The starting design is a 92-residue helical minibinder set against a largely hydrophobic patch on an FAD/FMN-containing dehydrogenase from Pseudomonas. All structures and effects described here are predictions from a structural model, plausible but not verified by experiment.

Target sequence: MKYAAALLLSLLALVAHAAQPGETLAPWTLLDQYDQPYSLGADTQVLLVARDMDGAKLVKAALSEQPKGYLEARHAVFVADIQRMPALISKLFAIPAMRDYSYRVLLDRDGRVASRYAGDEGKVLWLALDHGVVAARNSYADADALKAALDQAGR

Starting binder sequence: NASLSLRSYRRILPRLEAYLRAIKNGRITAEEAVAELDREIEALADDDGDEAREAKDESEFLVWLIEFYDLFDIDPEKLVAAFRAYIESLAQ

Modelled complex:
Amino acid sequence: MKYAAALLLSLLALVAHAAQPGETLAPWTLLDQYDQPYSLGADTQVLLVARDMDGAKLVKAALSEQPKGYLEARHAVFVADIQRMPALISKLFAIPAMRDYSYRVLLDRDGRVASRYAGDEGKVLWLALDHGVVAARNSYADADALKAALDQAGR
Amino acid sequence: NASLSLRSYRRILPRLEAYLRAIKNGRITAEEAVAELDREIEALADDDGDEAREAKDESEFLVWLIEFYDLFDIDPEKLVAAFRAYIESLAQ
């Protein structure tokens, strides 16, 4: 078990700095708040990642007044890392609340996807993608800045 | 990901109600409530006993409930009612 744990930690350390410009993202599939699958595909142009509740709040503030389809029109998707959220809170409160949102939330329940990208605590990671290759990486700590970036991406 | 016991949830519920009431009435902020709970957790940081671990887990769960309430504009009465109903379902 020592060698497996050391190998796993070494691989996680390498992945923690992945998703730099020029890198190809490994594929994944996540379920949304409606238990519907999404697989990372060649047509995804923006990947937003929140690793904690503060990041998810920034996304909510940026999107809460936008219509359904706002992210889809931008070929954008949102991944929320909820691995630290107690299962009871996700079941009773968070997921039901997300079903009232105008936007899709891809739920990373064990952090397997979000941990690959090493986003900053309390912020929203923005990965611009070109056929699965990272073209740019940005970090947003301010909901108005994120909203402006999303508006710009739709033009 | 550890589940709390029914006993822990029963202790948490009245504390949650008191914190949410104090926040709604403006007697404390959500940040002040979380800071109090964080101090409780820190005060037990070096205690490895079962009771201390249980108390830390309960305070951490309260932090999550208060932060979720505060960050996502959750109706406090709906939150308490859903939690109470869940506790009742476990007792049956």

Binder helix 3 supplies most of the interface. Its Phe61, Trp64, Leu65 and Phe68 surround target Ile89, while its Leu71 and Phe72 reach the target helix bearing Met53, Ala56, Lys57 and Lys60. On binder helix 4, Leu79 and Ala82 rest against target Phe93, and Tyr86 against target Leu88 and Leu92. Tyr9, on binder helix 1, also meets target Leu88.

## Variant 1: Leu71→Pro

With Leu71→Pro in binder helix 3, predicted binding is unchanged. Proline keeps the contact with target Lys57 but loses Met53. Meanwhile, binder Asp73 forms a salt bridge with target Lys60, and binder Ile74 meets target Phe93 and Ala97, which may offset the loss. The starting design remains the baseline.

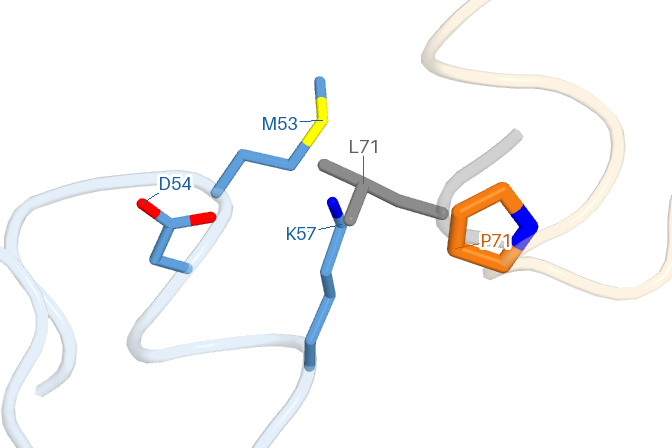
Leu71→Pro, with the old side chain in gray, the new one in orange, and target Met53, Asp54 and Lys57 in blue. Only one of the repeated predictions is pictured each time, with dashes for its possible hydrogen bonds; the text follows the consensus of the predictions, so the two can differ.

## Variant 2: Tyr86→Phe

Tyr86→Phe in helix 4 leaves predicted binding about the same and is not kept. Either ring lies against target Leu88 and Leu92, so the hydroxyl appears dispensable. Elsewhere, binder Phe83 gains target Phe93, while binder Phe61 loses target Pro86.

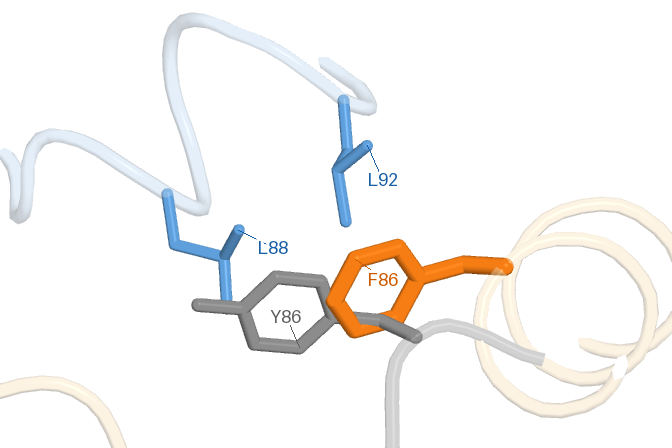
Tyr86→Phe beside target Leu88 and Leu92.

## Variant 3: Leu65→Phe

Leu65→Phe in helix 3 is predicted neither to stabilize nor to destabilize the complex. The side chain switches from target Ile89 to Phe93, apparently trading one hydrophobic contact for another of similar worth. The baseline stands.

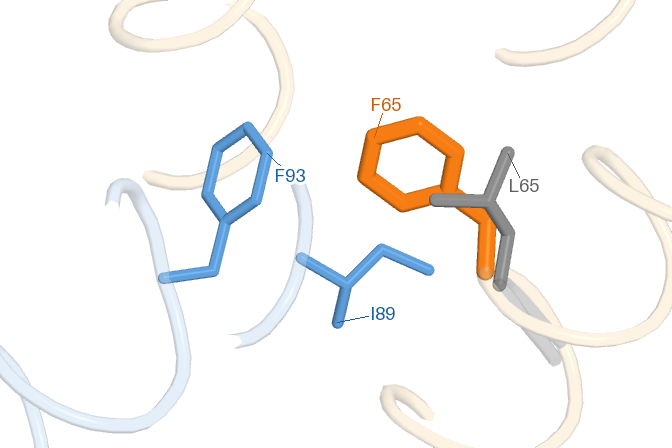
Leu65→Phe with target Ile89 and Phe93.

## Variant 4: Tyr86→Asn

Predicted binding is unchanged by Tyr86→Asn, and tyrosine stays. Although small and polar, asparagine still touches target Leu88 and Leu92. Together with variant 2, this suggests that the position depends little on an aromatic ring.

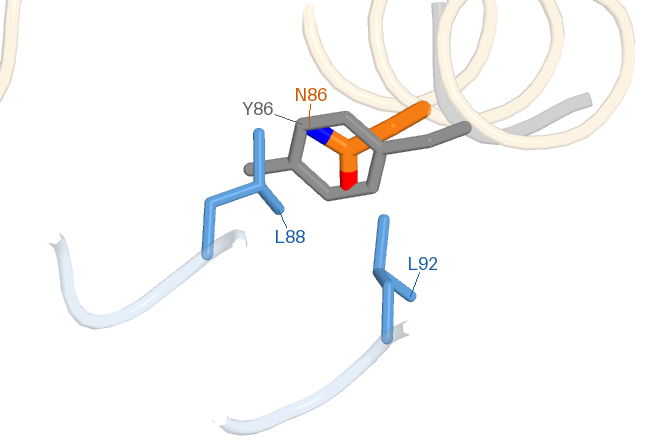
Tyr86→Asn next to target Leu88 and Leu92.

## Variant 5: Trp64→Met

Trp64→Met in helix 3 reduces predicted binding and is dropped. Tryptophan spans target Met53, Ile89 and the loop residues Arg84, Met85 and Pro86. Methionine no longer reaches Arg84 or Met85, so the broad indole ring probably covers this loop in a way that a narrow chain cannot.

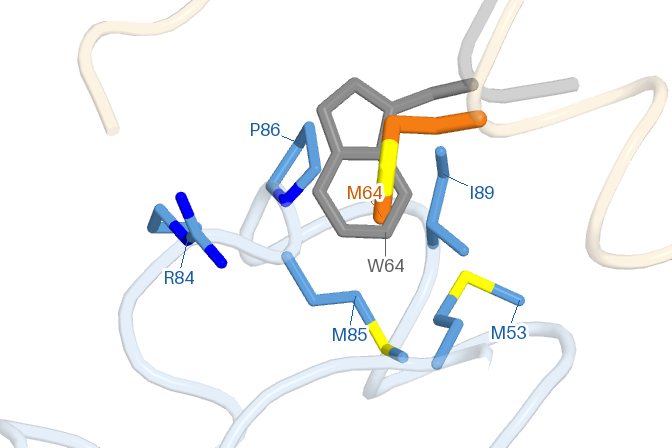
Trp64→Met among target Met53, Arg84, Met85, Pro86 and Ile89.

## Variant 6: Leu79→Glu

Leu79→Glu in helix 4 is predicted to destabilize the complex and is not kept. Leucine lies against target Phe93, whereas the glutamate variant cannot be placed reliably on the target. A likely cause is the cost of removing water from a carboxylate beside a nonpolar ring.

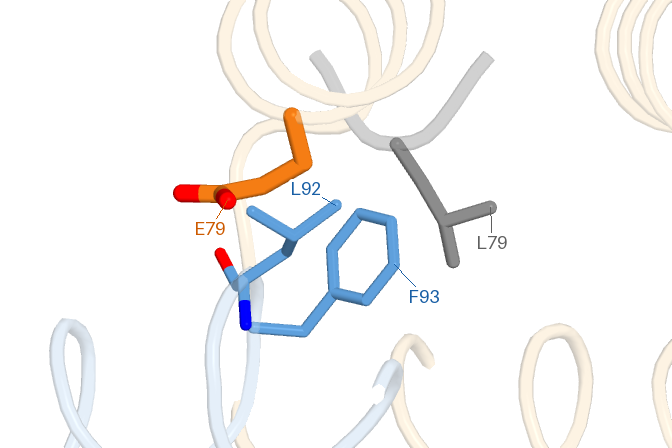
Leu79→Glu near target Leu92 and Phe93.

## Variant 7: Leu65→Lys

Predicted binding is greatly reduced by Leu65→Lys, so leucine stays. The original side chain touches target Ile89; with lysine, the binding arrangement becomes uncertain. Since phenylalanine is tolerated here, the difficulty seems to be charge within a hydrophobic contact, more than shape.

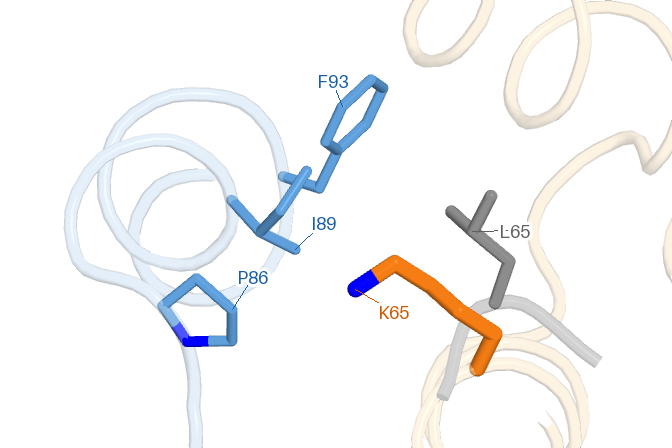
Leu65→Lys with target Pro86, Ile89 and Phe93.

## Variant 8: Leu79→Met

Leu79→Met greatly improves predicted binding, and this variant becomes the baseline. Both side chains contact target Phe93, and binder Ala82 loses its contact with that ring, so the contacts alone do not explain the gain. Methionine's flexibility and polarizable sulfur may allow a better fit against the aromatic surface.

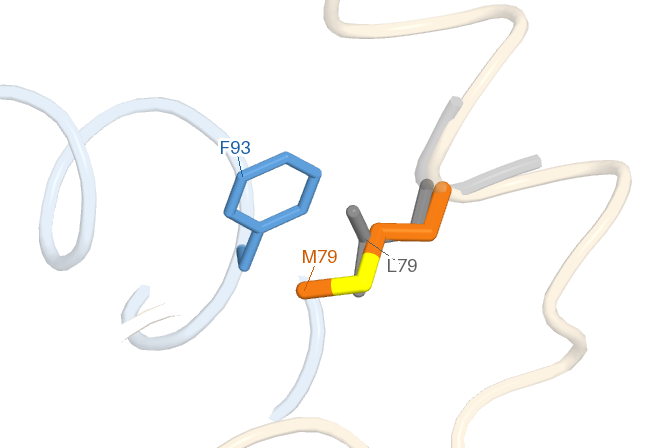
Leu79→Met against target Phe93.

## Variant 9: Phe68→Val

Phe68→Val in helix 3 is predicted to stabilize the complex and is carried forward with Met79. Valine retains target Ile89, Phe93 and Ala94, and exchanges Met53 for Met85. Binder Phe72 leaves target Met53 and gains Ala94 and Ala97, while the backbone of binder Leu71 forms a hydrogen bond to target Lys60. Binder Phe61 loses target Leu88. The smaller side chain may let this end of the helix settle more favorably.

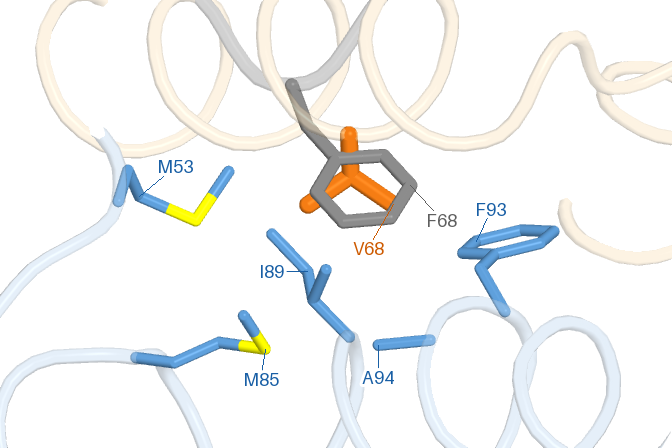
Phe68→Val among target Met53, Met85, Ile89, Phe93 and Ala94.

## Variant 10: Phe72→Ser/Phe83→Glu

With Phe72→Ser/Phe83→Glu, predicted binding is sharply reduced, and neither edit is kept. In the baseline, binder Phe72 lies against target Ala94, Ala97, Met98 and Tyr101, while Phe83 on binder helix 4 only grazes target Leu88 and Phe93. The variant has no dependable placement. Lost aromatic packing, a new charge near hydrophobic residues, or both could be responsible.

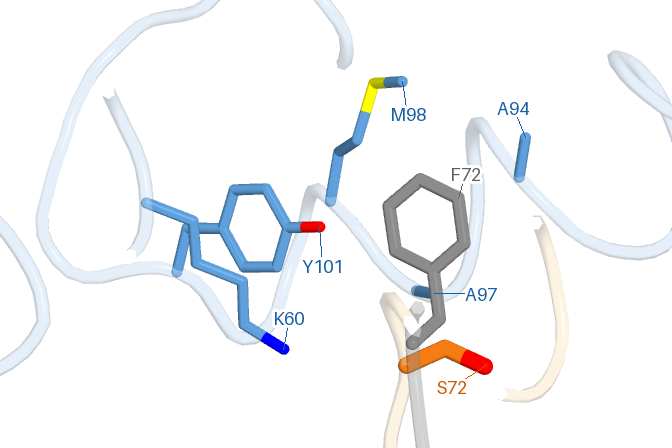
Phe72→Ser with target Lys60, Ala94, Ala97, Met98 and Tyr101.

## Variant 11: Val68→Trp

Val68→Trp is predicted to destabilize the complex strongly, so valine stays. Tryptophan gains target Met53 but loses Ile89. The backbone hydrogen bond of binder Leu71 moves from target Lys60 to Lys57, and binder Asn1 loses target Met85 and Pro86. Binder Phe61 and Phe72 regain target Leu88 and Met53, respectively. This partly reverses variant 9, suggesting that bulk here disturbs the seating of helix 3.

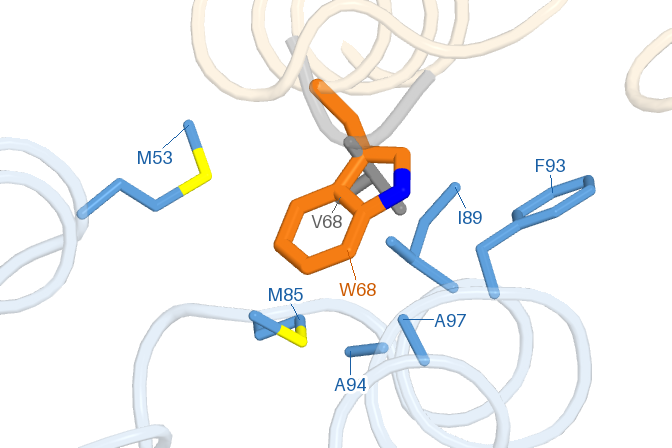
Val68→Trp among target Met53, Met85, Ile89, Phe93, Ala94 and Ala97.

## Variant 12: Asn1→Gly/Phe83→Arg

Asn1→Gly/Phe83→Arg greatly reduces predicted binding and is dropped. At the binder's N terminus, Asn1 hydrogen-bonds to the backbone of target Gln83 and Met85 and touches Pro86; glycine makes no lasting contact. Binder Arg83 rests on target Phe93, which phenylalanine only brushed. The edits cannot be separated, although both variants that put a charge at binder position 83 fare poorly.

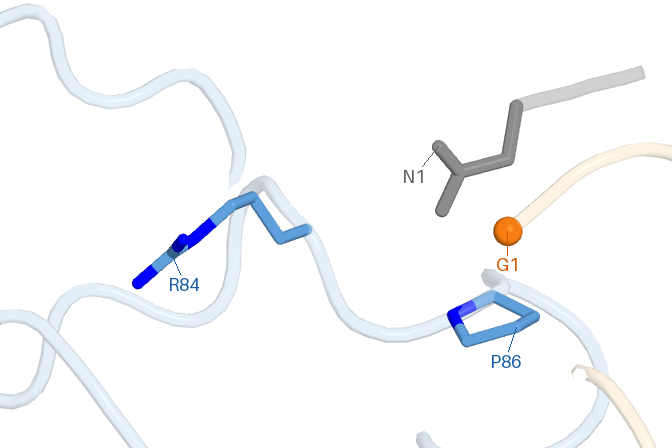
Asn1→Gly near target Arg84 and Pro86, with the old binder superimposed on the new pose.

## Variant 13: Met79→Ile

Predicted binding is reduced by Met79→Ile, and the baseline keeps methionine. Isoleucine still meets target Phe93, but binder Asn1 loses target Met85 and Pro86, and binder Val68 also loses Met85. Binder Phe61 regains target Leu88. The stiffer, β-branched side chain may shift the binder away from the target loop.

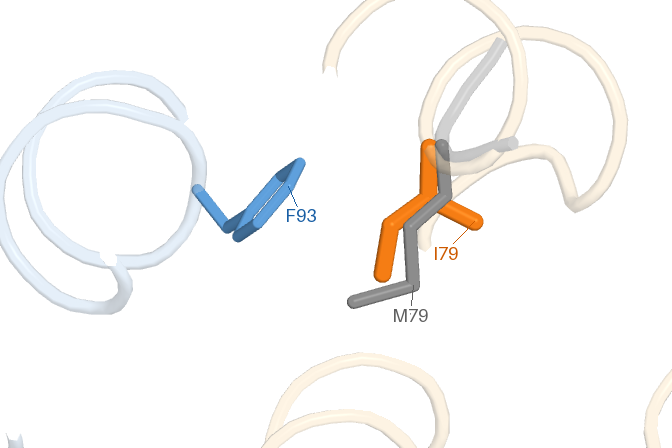
Met79→Ile against target Phe93.

## Variant 14: Leu37→Val/Leu71→Phe

Leu37→Val/Leu71→Phe improves predicted binding, and both edits enter the baseline. Binder Phe71 keeps target Met53, Lys57 and the backbone hydrogen bond to Lys60, and adds packing against Ala56 and Lys60. A flat ring is well suited to the aliphatic stems of these lysines. Binder Trp64 gains a hydrogen bond to the backbone of target Arg84, while binder Asp73 loses its salt bridge. Position 37, in binder helix 2, has no persistent target contact with either side chain, so Phe71 is the likelier contributor, though this variant does not isolate it.

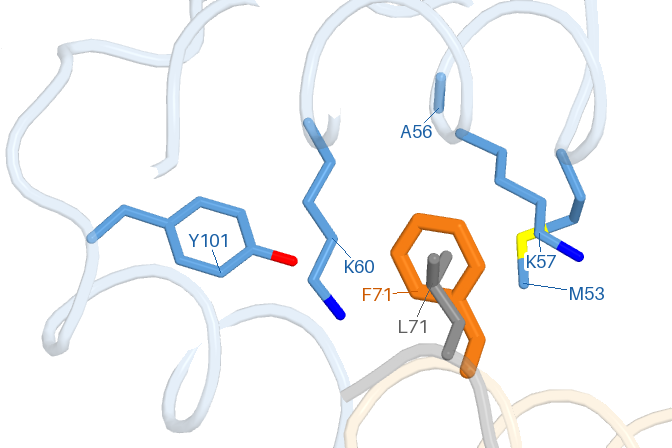
Leu71→Phe with target Met53, Ala56, Lys57, Lys60 and Tyr101.

## Variant 15: Ile74→Leu

Ile74→Leu, in the loop after binder helix 3, leaves predicted binding unchanged and is not adopted. Leucine makes fuller contact with target Phe93 than isoleucine does, but this extra packing seems to add little.

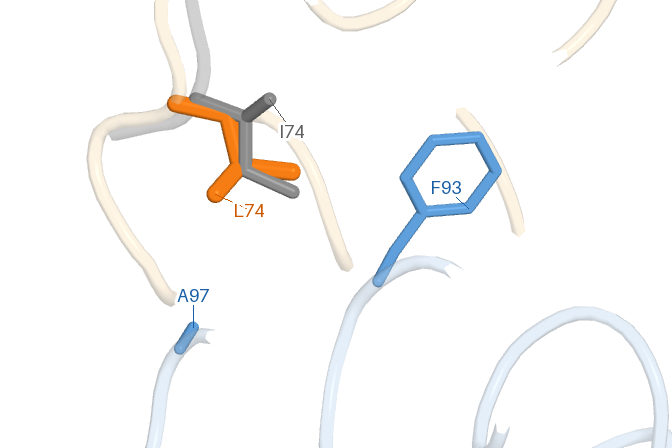
Ile74→Leu beside target Phe93 and Ala97.

## Variant 16: Phe71→Ile

Phe71→Ile is predicted to destabilize the complex, so phenylalanine stays. Isoleucine holds target Met53 and the backbone hydrogen bond to Lys60, but gives up packing against Ala56, Lys57 and Lys60. Binder Trp64 loses its hydrogen bond, and binder Val68 loses target Met85. The salt bridge from binder Asp73 to target Lys60 returns without making up the difference. With Val37 held constant, the result supports a role for the ring at position 71.

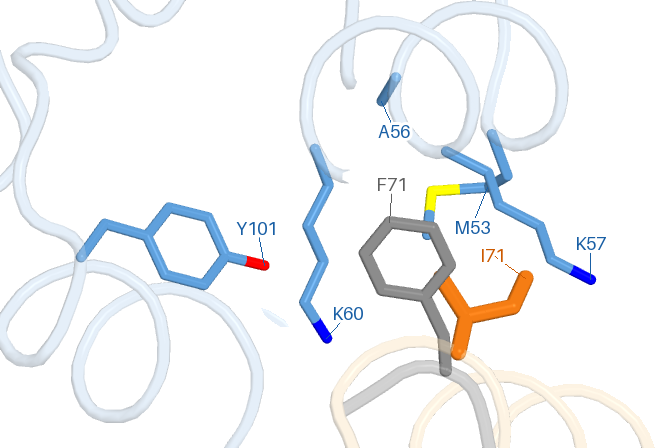
Phe71→Ile with target Met53, Ala56, Lys57, Lys60 and Tyr101.

## Variant 17: Tyr9→Leu/Glu31→Asp

Predicted binding is about the same with Tyr9→Leu/Glu31→Asp, and the baseline stands. Binder position 9 loses target Leu88, while position 31 in helix 2 has no consistent target contact before or after. Binder Trp64 also loses its hydrogen bond to target Arg84, so neither that bond nor the Tyr9 contact appears essential.

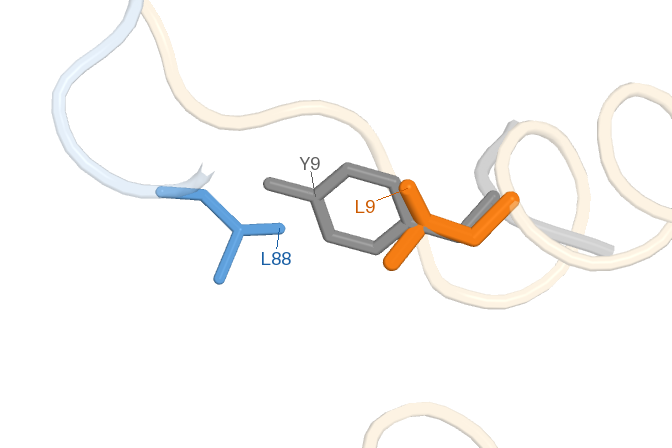
Tyr9→Leu near target Leu88.

## Variant 18: Phe72→Asn

Phe72→Asn has no appreciable effect on predicted binding and is not kept. Asparagine retains target Ala97, loses Ala94 and Met98, and replaces packing against Tyr101 with a hydrogen bond. Binder Val68 picks up target Phe93. These new contacts may compensate for the ring. Such tolerance hints that Glu83 contributed to the loss in variant 10, although serine was never tested alone and the baseline differed.

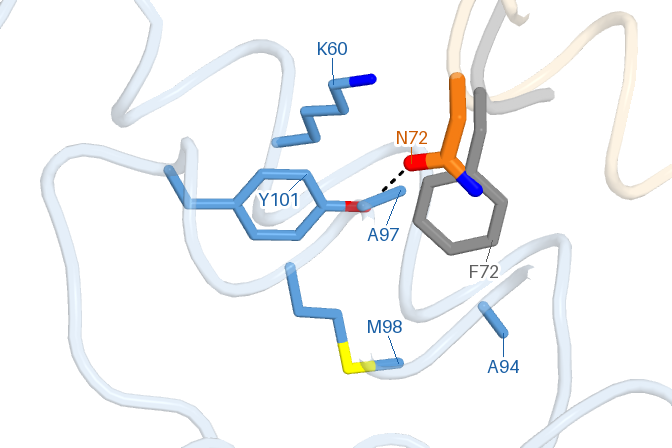
Phe72→Asn with target Lys60, Ala94, Ala97, Met98 and Tyr101.

## The resulting design

The best design overall is variant 14, which carries Leu37→Val/Phe68→Val/Leu71→Phe/Leu79→Met. Its predicted binding is greatly improved over the start, and its interface is modelled with confidence.

Final binder sequence: NASLSLRSYRRILPRLEAYLRAIKNGRITAEEAVAEVDREIEALADDDGDEAREAKDESEFLVWLIEVYDFFDIDPEKMVAAFRAYIESLAQ

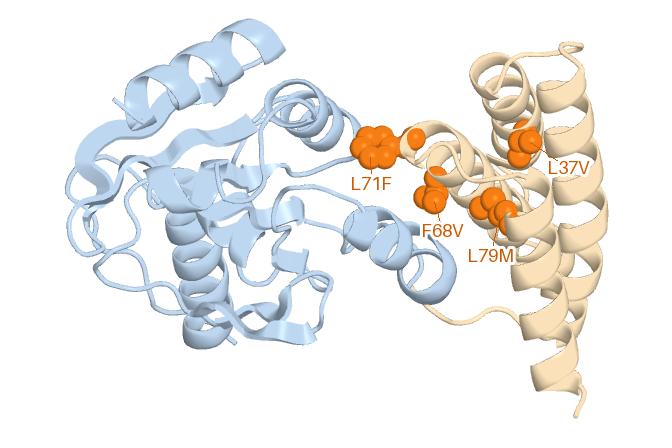
The final complex, with the target in pale blue, the binder in pale orange, and side chains that differ from the start as orange spheres.

## What the predictions favor

The predictions favor a hydrophobic face on binder helices 3 and 4, with size matched to each site. Position 64 prefers a broad tryptophan over the target loop from Arg84 to Pro86. Position 68 does better with a compact valine against target Met85 and Ile89 than with either aromatic residue tried. Position 71 favors phenylalanine across target Met53, Ala56, Lys57 and Lys60. At position 79, facing target Phe93, methionine outperforms leucine and isoleucine and gives the largest predicted gain.

Other binder positions are more permissive. Position 65 accepts leucine or phenylalanine, position 72 accepts phenylalanine or an asparagine that hydrogen-bonds to target Tyr101, and positions 9, 74 and 86 tolerate the edits tried.

The predictions argue against charge at binder positions 65 and 79, bulk at 68, and replacing the rings at 64 and 71 with aliphatic chains. Charge at position 83 and removal of Asn1 also call for caution, though the evidence for each comes only from paired edits.